# Designing a minibinder for a Methanospirillum nucleotidyltransferase domain-containing protein

Target sequence: MSEFAAIVKKKEDVTIHDLTGIIREEFSKKNIPIDQLYLFGSRARGNARPDSDYDFLVVTATQIERLIQRRIISEIRRRLIFDFDIDADILVIPKDLIPISLEDKGRISYYAIRDGIAV

Starting binder: MSEIERELARLIRFLRMTIRYKKKIEKRLARGGEGDSEYLEDQEYQLVVMEENLNRDIAKYKELIEAANQ

This is the structural model for those sequences.
């Protein structure tokens, strides 16, 4: 029996596409569409250290039930850690909260939308 | 290495990263000034629960390995 051996990429070889692919796949498994996906923080600014975490903002069409959101994020983290030895901060908001986020400089989502890169 | 041993190694890596990330969230909460303190508190809660679950599972897999080696 030949199996498709998973090629585990080293941390320095990971691409944004590898990470967003995992994120999109896990949301798709729960039938939750992603309206927008942003990379923000030092990785988006281009001044990240090699050991910097990744910061993602996921915008969904509607509010996700809290337990389901926790399960999705937990599985994404598990896959990133196992496959790439990295972790990521994944912030999830429904699109109806974007106007509120844009009005509140105290929210992480404000900076994620202002500074982030659509991925 | 057996499937049980591979899973234990995966759990230990996940635990190490979970503890590291929890410390990062705790530092952010201690500084204050974050407009999303509720989000950070929810993240801290999830990480505490995950750490507890991982420790429990790791202990279970260690027991399975010990029993198999008798």

All structures and binding changes described here are computational predictions, not experimental observations.

## 1. What happens with R10->K + Y39->D + Q46->V?

This variant is disfavored by the calculation, so the starting design stays. In that design, binder R10 rests against target F82 and binder Q46 against target R70. Binder Y39 hydrogen-bonds to target D89 and the I90 backbone while touching L91. The variant cannot be placed reliably on the target, so its contacts are unknown and no single substitution can be blamed.

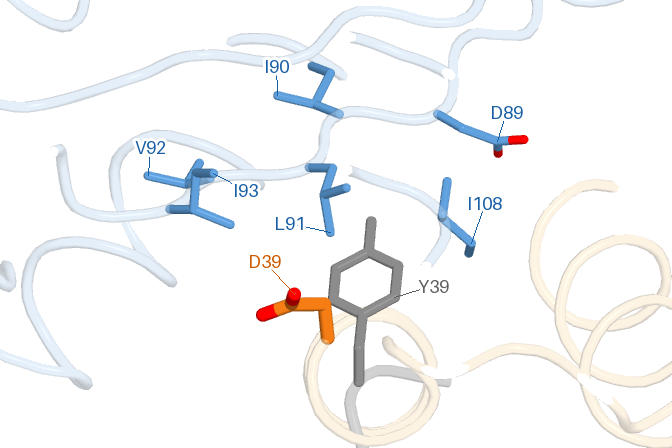
Y39->D is shown near target D89, I90, L91 and I108, with the old side chain gray, the new one orange and target residues blue. Throughout, dashed lines are the polar contacts of just the one model drawn; only those that persist from model to model count as bonds in the text.

## 2. How does M17->F + D36->T + Y45->H fare?

The calculation disfavors it, and nothing is kept. Binder M17, on the first helix, lies against target I81, D85 and D87. On the second helix, D36 meets target R107 and I108, and Y45 leans on target R70. The variant's position is too uncertain to show what becomes of these contacts.

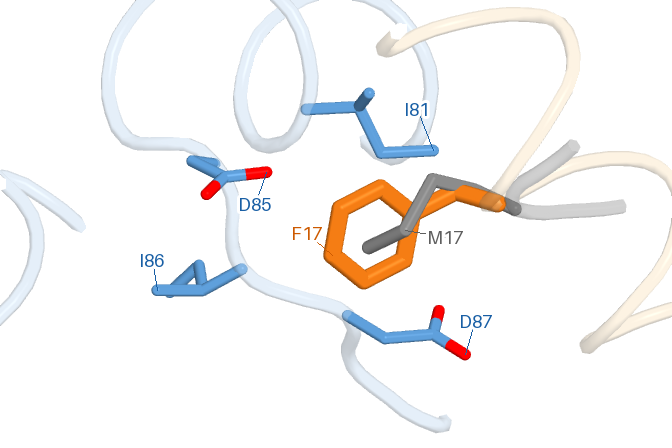
M17->F is shown with target I81, D85, I86 and D87.

## 3. What does Y21->K do?

It is favored by the calculation and becomes the best design so far. The tyrosine, on the binder's first helix, touched and hydrogen-bonded to target D89. The lysine forms salt bridges with target D53, D87 and D89 and hydrogen-bonds to the A88 backbone.

A flexible, positive side chain appears to suit this acidic cluster. The benefit evidently outweighs both its closeness to the like-charged target R77 and the loss of binder R28's salt bridge to target D89.

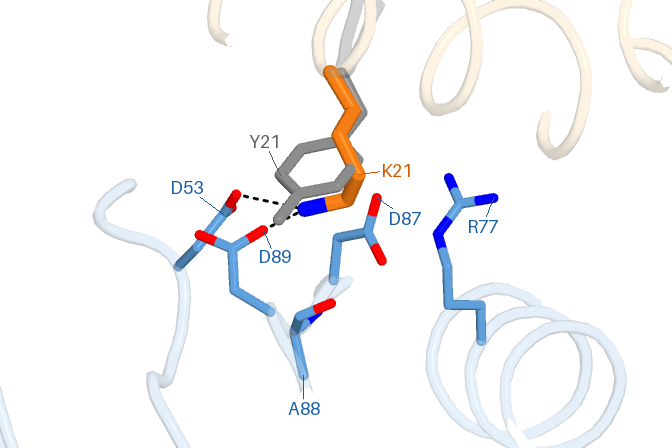
Y21->K is shown with target D53, R77, D87, A88 and D89.

## 4. What comes of K21->M + G35->N?

The pair is strongly disfavored by the calculation and is dropped. Methionine has no charge with which to reproduce binder K21's salt bridges. Binder G35 makes a backbone hydrogen bond with target G106, which a larger residue might disturb. Either could matter, but there is no dependable model of this complex to check.

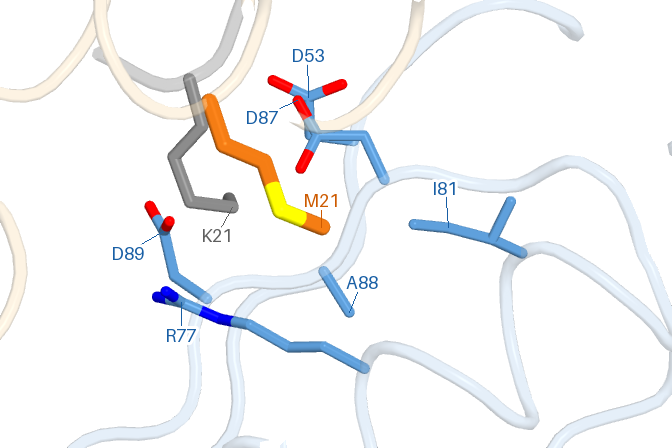
K21->M is shown with target D53, R77, D87 and D89.

## 5. How does Y39->D + Q43->L + M50->L compare?

The calculation disfavors this variant by a wide margin, and the Y21->K design stays. There, binder Y39 rests on target L91, binder Q43 has no lasting contact, and binder M50 only grazes target S74 and R77. These modest contacts do not explain so large a drop, and the variant's placement is unresolved.

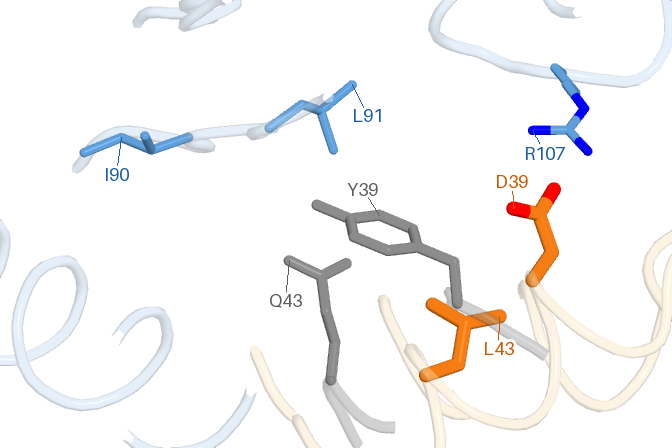
Y39->D + Q43->L is shown with target I90, L91 and R107.

## 6. What is the effect of Y39->D + L47->S + M50->L?

It is disfavored by the calculation and set aside. Besides changing binder Y39 and M50 as the previous variant did, it puts a small polar residue in place of L47, which brushes target R77. Again no reliable arrangement emerges. The shared substitutions come under suspicion, though neither has been tested alone.

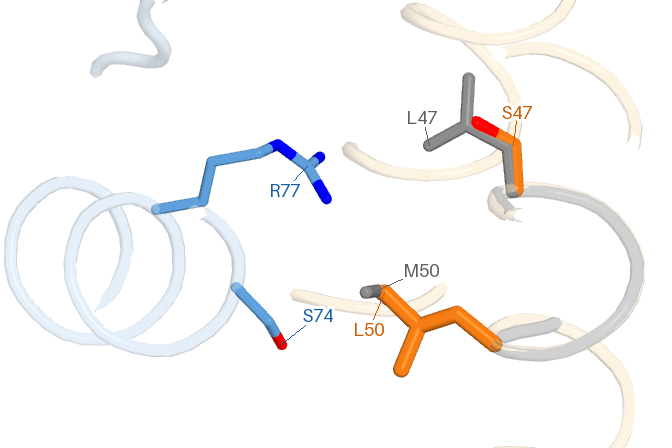
M50->L + L47->S is shown near target S74 and R77, with the variant laid onto the earlier design's pose.

## 7. What happens with R6->Q + K21->E + L47->I?

This combination is heavily disfavored by the calculation and is not kept. Binder R6 has no persistent target contact and L47 very little, which makes the charge reversal at 21 the likeliest cause. Glutamate would be expected to repel target D53, D87 and D89, although the variant is too poorly placed to confirm this.

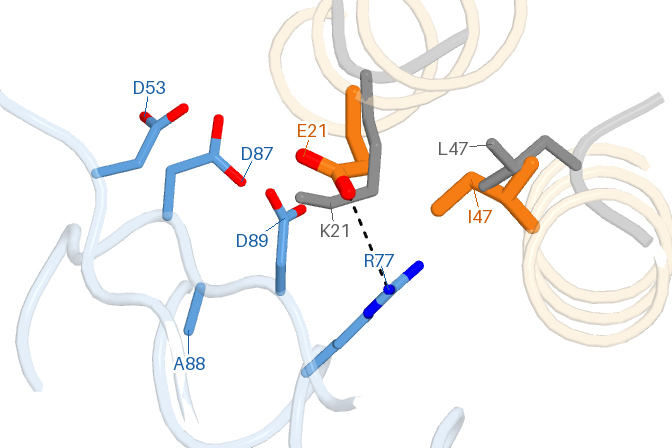
K21->E + L47->I is shown with target D53, R77, D87 and D89.

## 8. What does M17->F + D36->W + L40->F do?

The calculation rates it about level with the best design so far, so it is not adopted. Binder F17 keeps methionine's contacts with target I81 and D85 and adds I86 and D87. Binder W36 gives up aspartate's salt bridge to target R107 and hydrogen bond to the I108 backbone, instead bonding to the G106 backbone and lying against I108 and Y111. Binder F40 loses leucine's faint contact with target I108. Gains and losses may cancel.

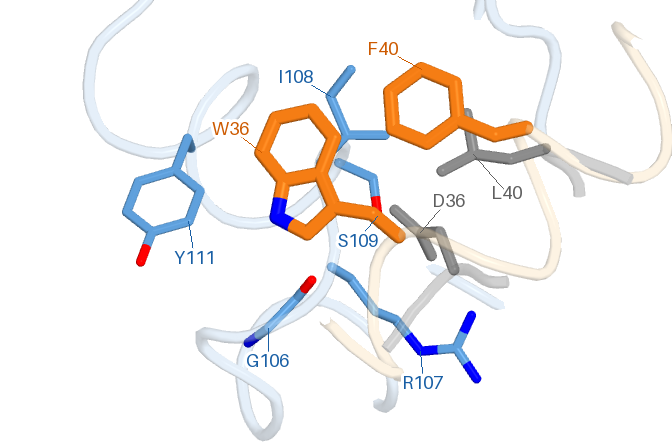
D36->W + L40->F is shown with target G106, R107, I108 and Y111.

## 9. How does K21->R + D36->R + Q46->S fare?

It is strongly disfavored by the calculation, and the best design so far is unchanged. Arginine keeps the charge at binder position 21, but its broad tip may fit the target's acidic cluster less well. Binder position 36 turns positive beside target R107, and serine at 46 offers less surface to target R70. With no trustworthy placement, these possibilities cannot be separated.

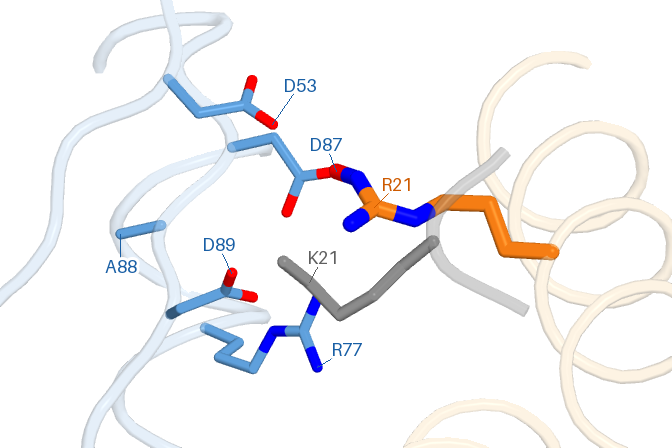
K21->R is shown with target D53, R77, D87 and D89.

## 10. What comes of M17->F + Q46->V?

The calculation favors this pair, and both are carried forward. Binder F17 again extends methionine's contacts with target I81 and D85 to I86 and D87. Binder V46 touches target R70 as glutamine did, and binder R13 now reaches target I81.

The ring's wider coverage is a plausible reason, and valine may suit the nonpolar stem of target R70. Neither can take sole credit, and each has also appeared in a disfavored combination.

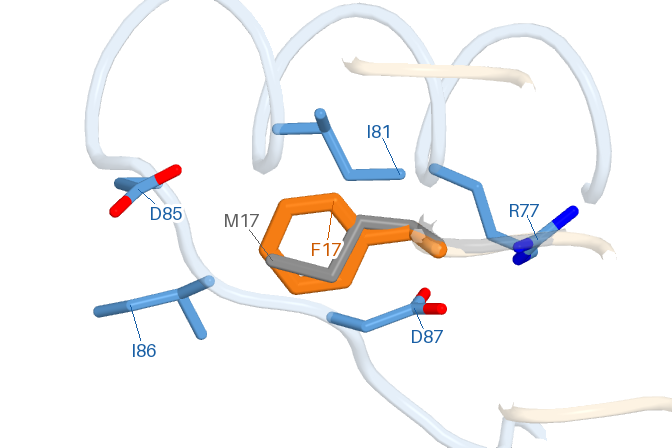
M17->F is shown with target I81, D85, I86 and D87.

## 11. What is the effect of D36->R + Y39->D + L47->S?

Favored by the calculation, this variant becomes the best design so far. Binder R36 leaves target R107 and I108 for G106. Binder D39, replacing a tyrosine that lay against target L91 and I108, takes up a salt bridge to R107 and a hydrogen bond to the I108 backbone. Binder S47 hydrogen-bonds to target R77, which leucine only skimmed.

The binder also shifts, so that its E41 pairs with target R66 and its D42 hydrogen-bonds to target Q69, while its R13 leaves target I81. In effect, the acid facing target R107 moves from position 36 to 39. This exchange, or the changed background, may explain why substitutions seen in disfavored variants work together here.

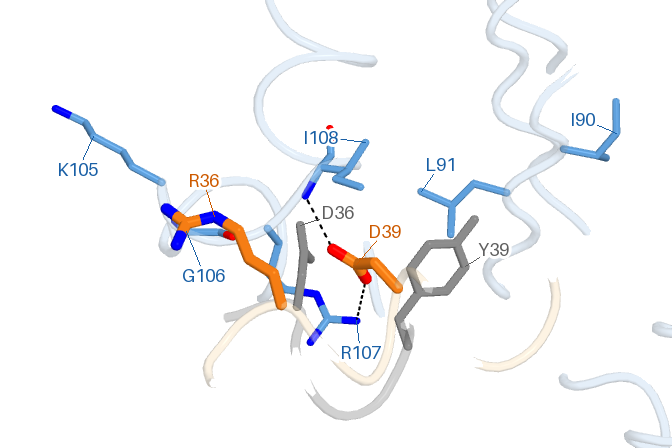
D36->R + Y39->D is shown with target L91, G106, R107 and I108.

## 12. What does D42->Y do?

The calculation strongly disfavors it, so aspartate stays. Binder D42, on the second helix, forms salt bridges with target R66 and R70, hydrogen-bonds to Q69 and touches I73. Tyrosine retains only contact with R66. The binder shifts, and its E41 and K21 lose salt bridges to target R66 and D53 respectively. A bulky neutral ring seems a poor match for this basic patch.

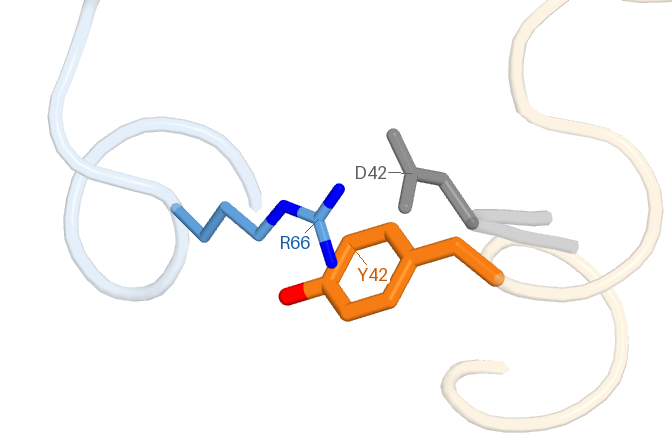
D42->Y is shown with target R66, with the old binder laid onto the new pose.

## 13. How does R10->K + R36->Y + N55->R compare?

It is favored by the calculation, and all three substitutions are kept. Binder Y36 retains the contact with target G106, adds a backbone hydrogen bond to it and rests against I108. Binder K10 has less contact with target F82 than arginine had, and position 55 makes no stable contact before or after.

Elsewhere, binder D39 gains hydrogen bonds to target S109 and binder E41 a salt bridge to target R70, while binder R20 loses its bridge to target D53. The tyrosine's fit against the target loop is the most visible explanation, but it is not tested alone.

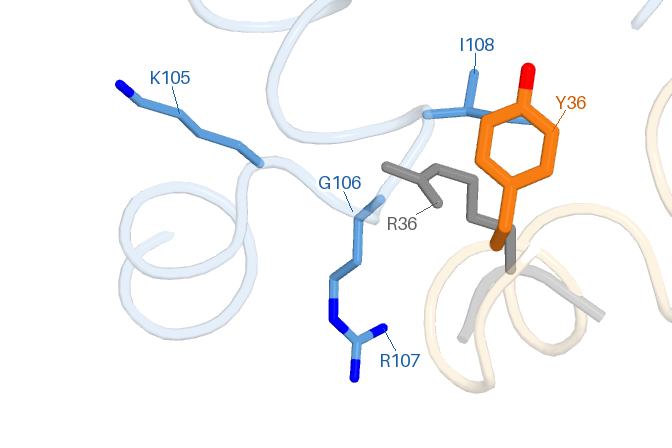
R36->Y is shown with target K105, G106, R107 and I108.

## 14. What happens with A9->M + D42->S + Q43->L?

This variant is sharply disfavored by the calculation and is discarded. Binder position 9 stays clear of the target. Binder S42 holds none of aspartate's contacts with target R66, Q69, R70 and I73. Binder L43 loses glutamine's contacts with target D89 and I90, including a hydrogen bond to the I90 backbone that leucine's side chain cannot make. These losses probably explain the result, in unknown shares.

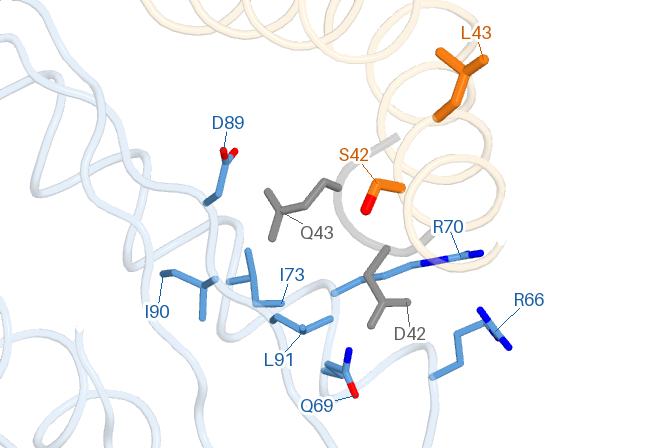
D42->S + Q43->L is shown with target R66, Q69, R70, D89 and I90.

## 15. What comes of M50->L + N53->S?

The calculation disfavors the pair by a large margin, and neither is kept. Binder M50 spans target S74 and R77, whereas the shorter, branched leucine touches only R77. Binder S53 gains a hydrogen bond to target R78 where asparagine had no regular contact, but binder Q43 loses its bond to the target I90 backbone. Methionine's reach may matter, since every variant with M50->L is disfavored, though always alongside other changes.

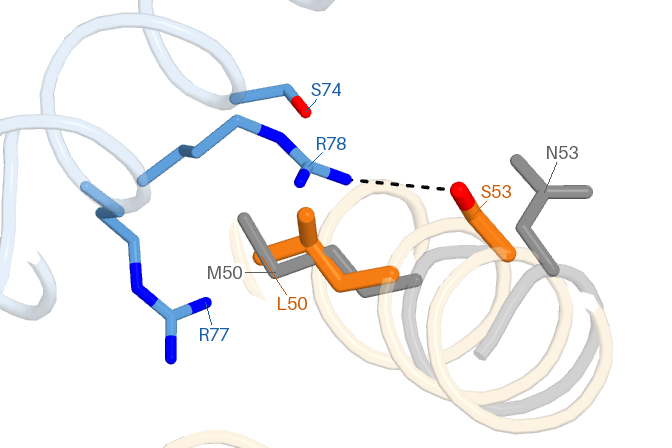
M50->L + N53->S is shown with target S74, R77 and R78.

## 16. How does Y45->L fare?

It is strongly disfavored by the calculation, so tyrosine remains. Binder Y45 lies against target R70, which leucine hardly reaches. The binder shifts, losing the backbone hydrogen bond from its Y36 to target G106 and the salt bridge from its E38 to target R107. A broad aromatic ring suits arginine's flat, charged end and may help hold the whole helix in position.

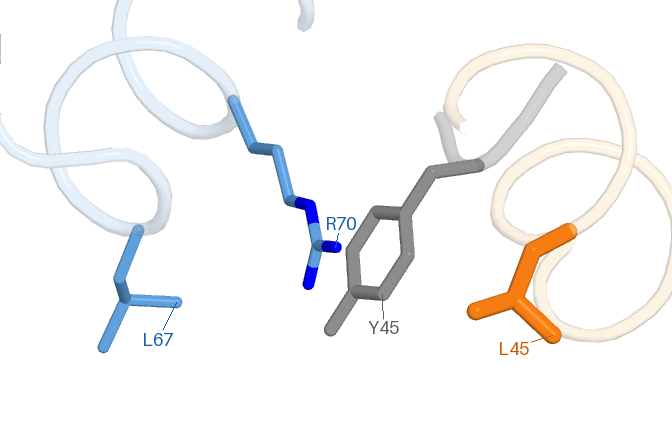
Y45->L is shown with target L67 and R70.

## 17. What is the effect of D42->S?

The calculation strongly disfavors it, and it is not adopted. Binder S42 still hydrogen-bonds to target Q69 but loses the salt bridges to R66 and R70 and the contact with I73. This loss could by itself account for the outcome of variant 14. With both small serine and large tyrosine disfavored, the missing negative charge is the likely cause.

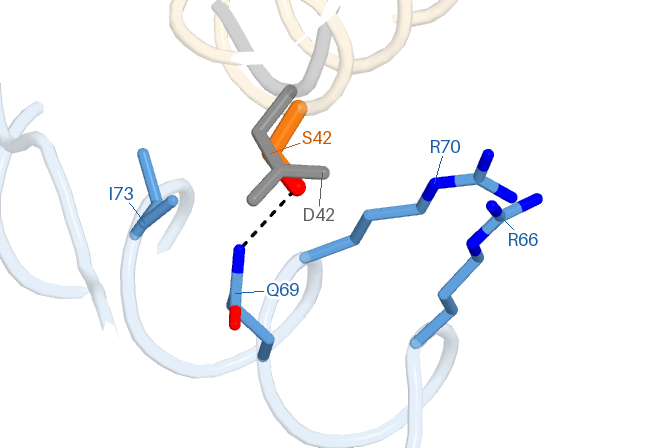
D42->S is shown with target R66, Q69, R70 and I73.

## The resulting design and what the target wants

The best design overall is variant 13, which the calculation favors strongly over the start and models with a confident interface. It carries R10->K + M17->F + Y21->K + D36->Y + Y39->D + Q46->V + L47->S + N55->R.

Final binder: MSEIERELAKLIRFLRFTIRKKKKIEKRLARGGEGYSEDLEDQEYVSVVMEENLRRDIAKYKELIEAANQ

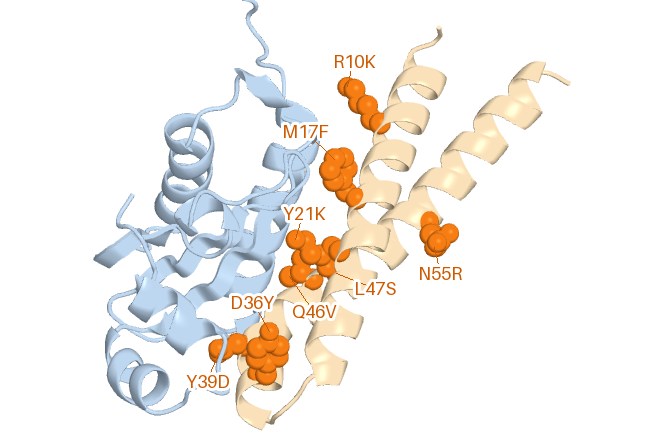
The whole final complex is shown with the target pale blue, the binder pale orange and side chains that differ from the start as orange spheres.

The predictions favor a binder whose charges complement separate patches on the target. On the binder's first helix, they favor lysine at 21, which joins K24 and R28 in facing the acidic patch of target D53 and D89. Binder F14 and F17 supply aromatic surface around target I81.

On the binder's second helix, they favor aspartate at 42, flanked by E41 and the ring of Y45, against target R66 and R70. Binder Y36, E38 and D39 meet the target stretch from G106 to S109 with an aromatic ring and negative charge. Binder Q43 and S47 offer hydrogen bonds to the target's I90 backbone and R77, while V46 and M50 lie along the target helix around S74.

Single substitutions give the firmest support to binder K21, D42 and Y45, and the other preferences rest on combinations or modelled contacts. The predictions argue against removing the charge at 42 or swapping the ring at 45 for leucine. Less directly, they argue against replacing K21, even with arginine, or putting leucine at 43 or 50.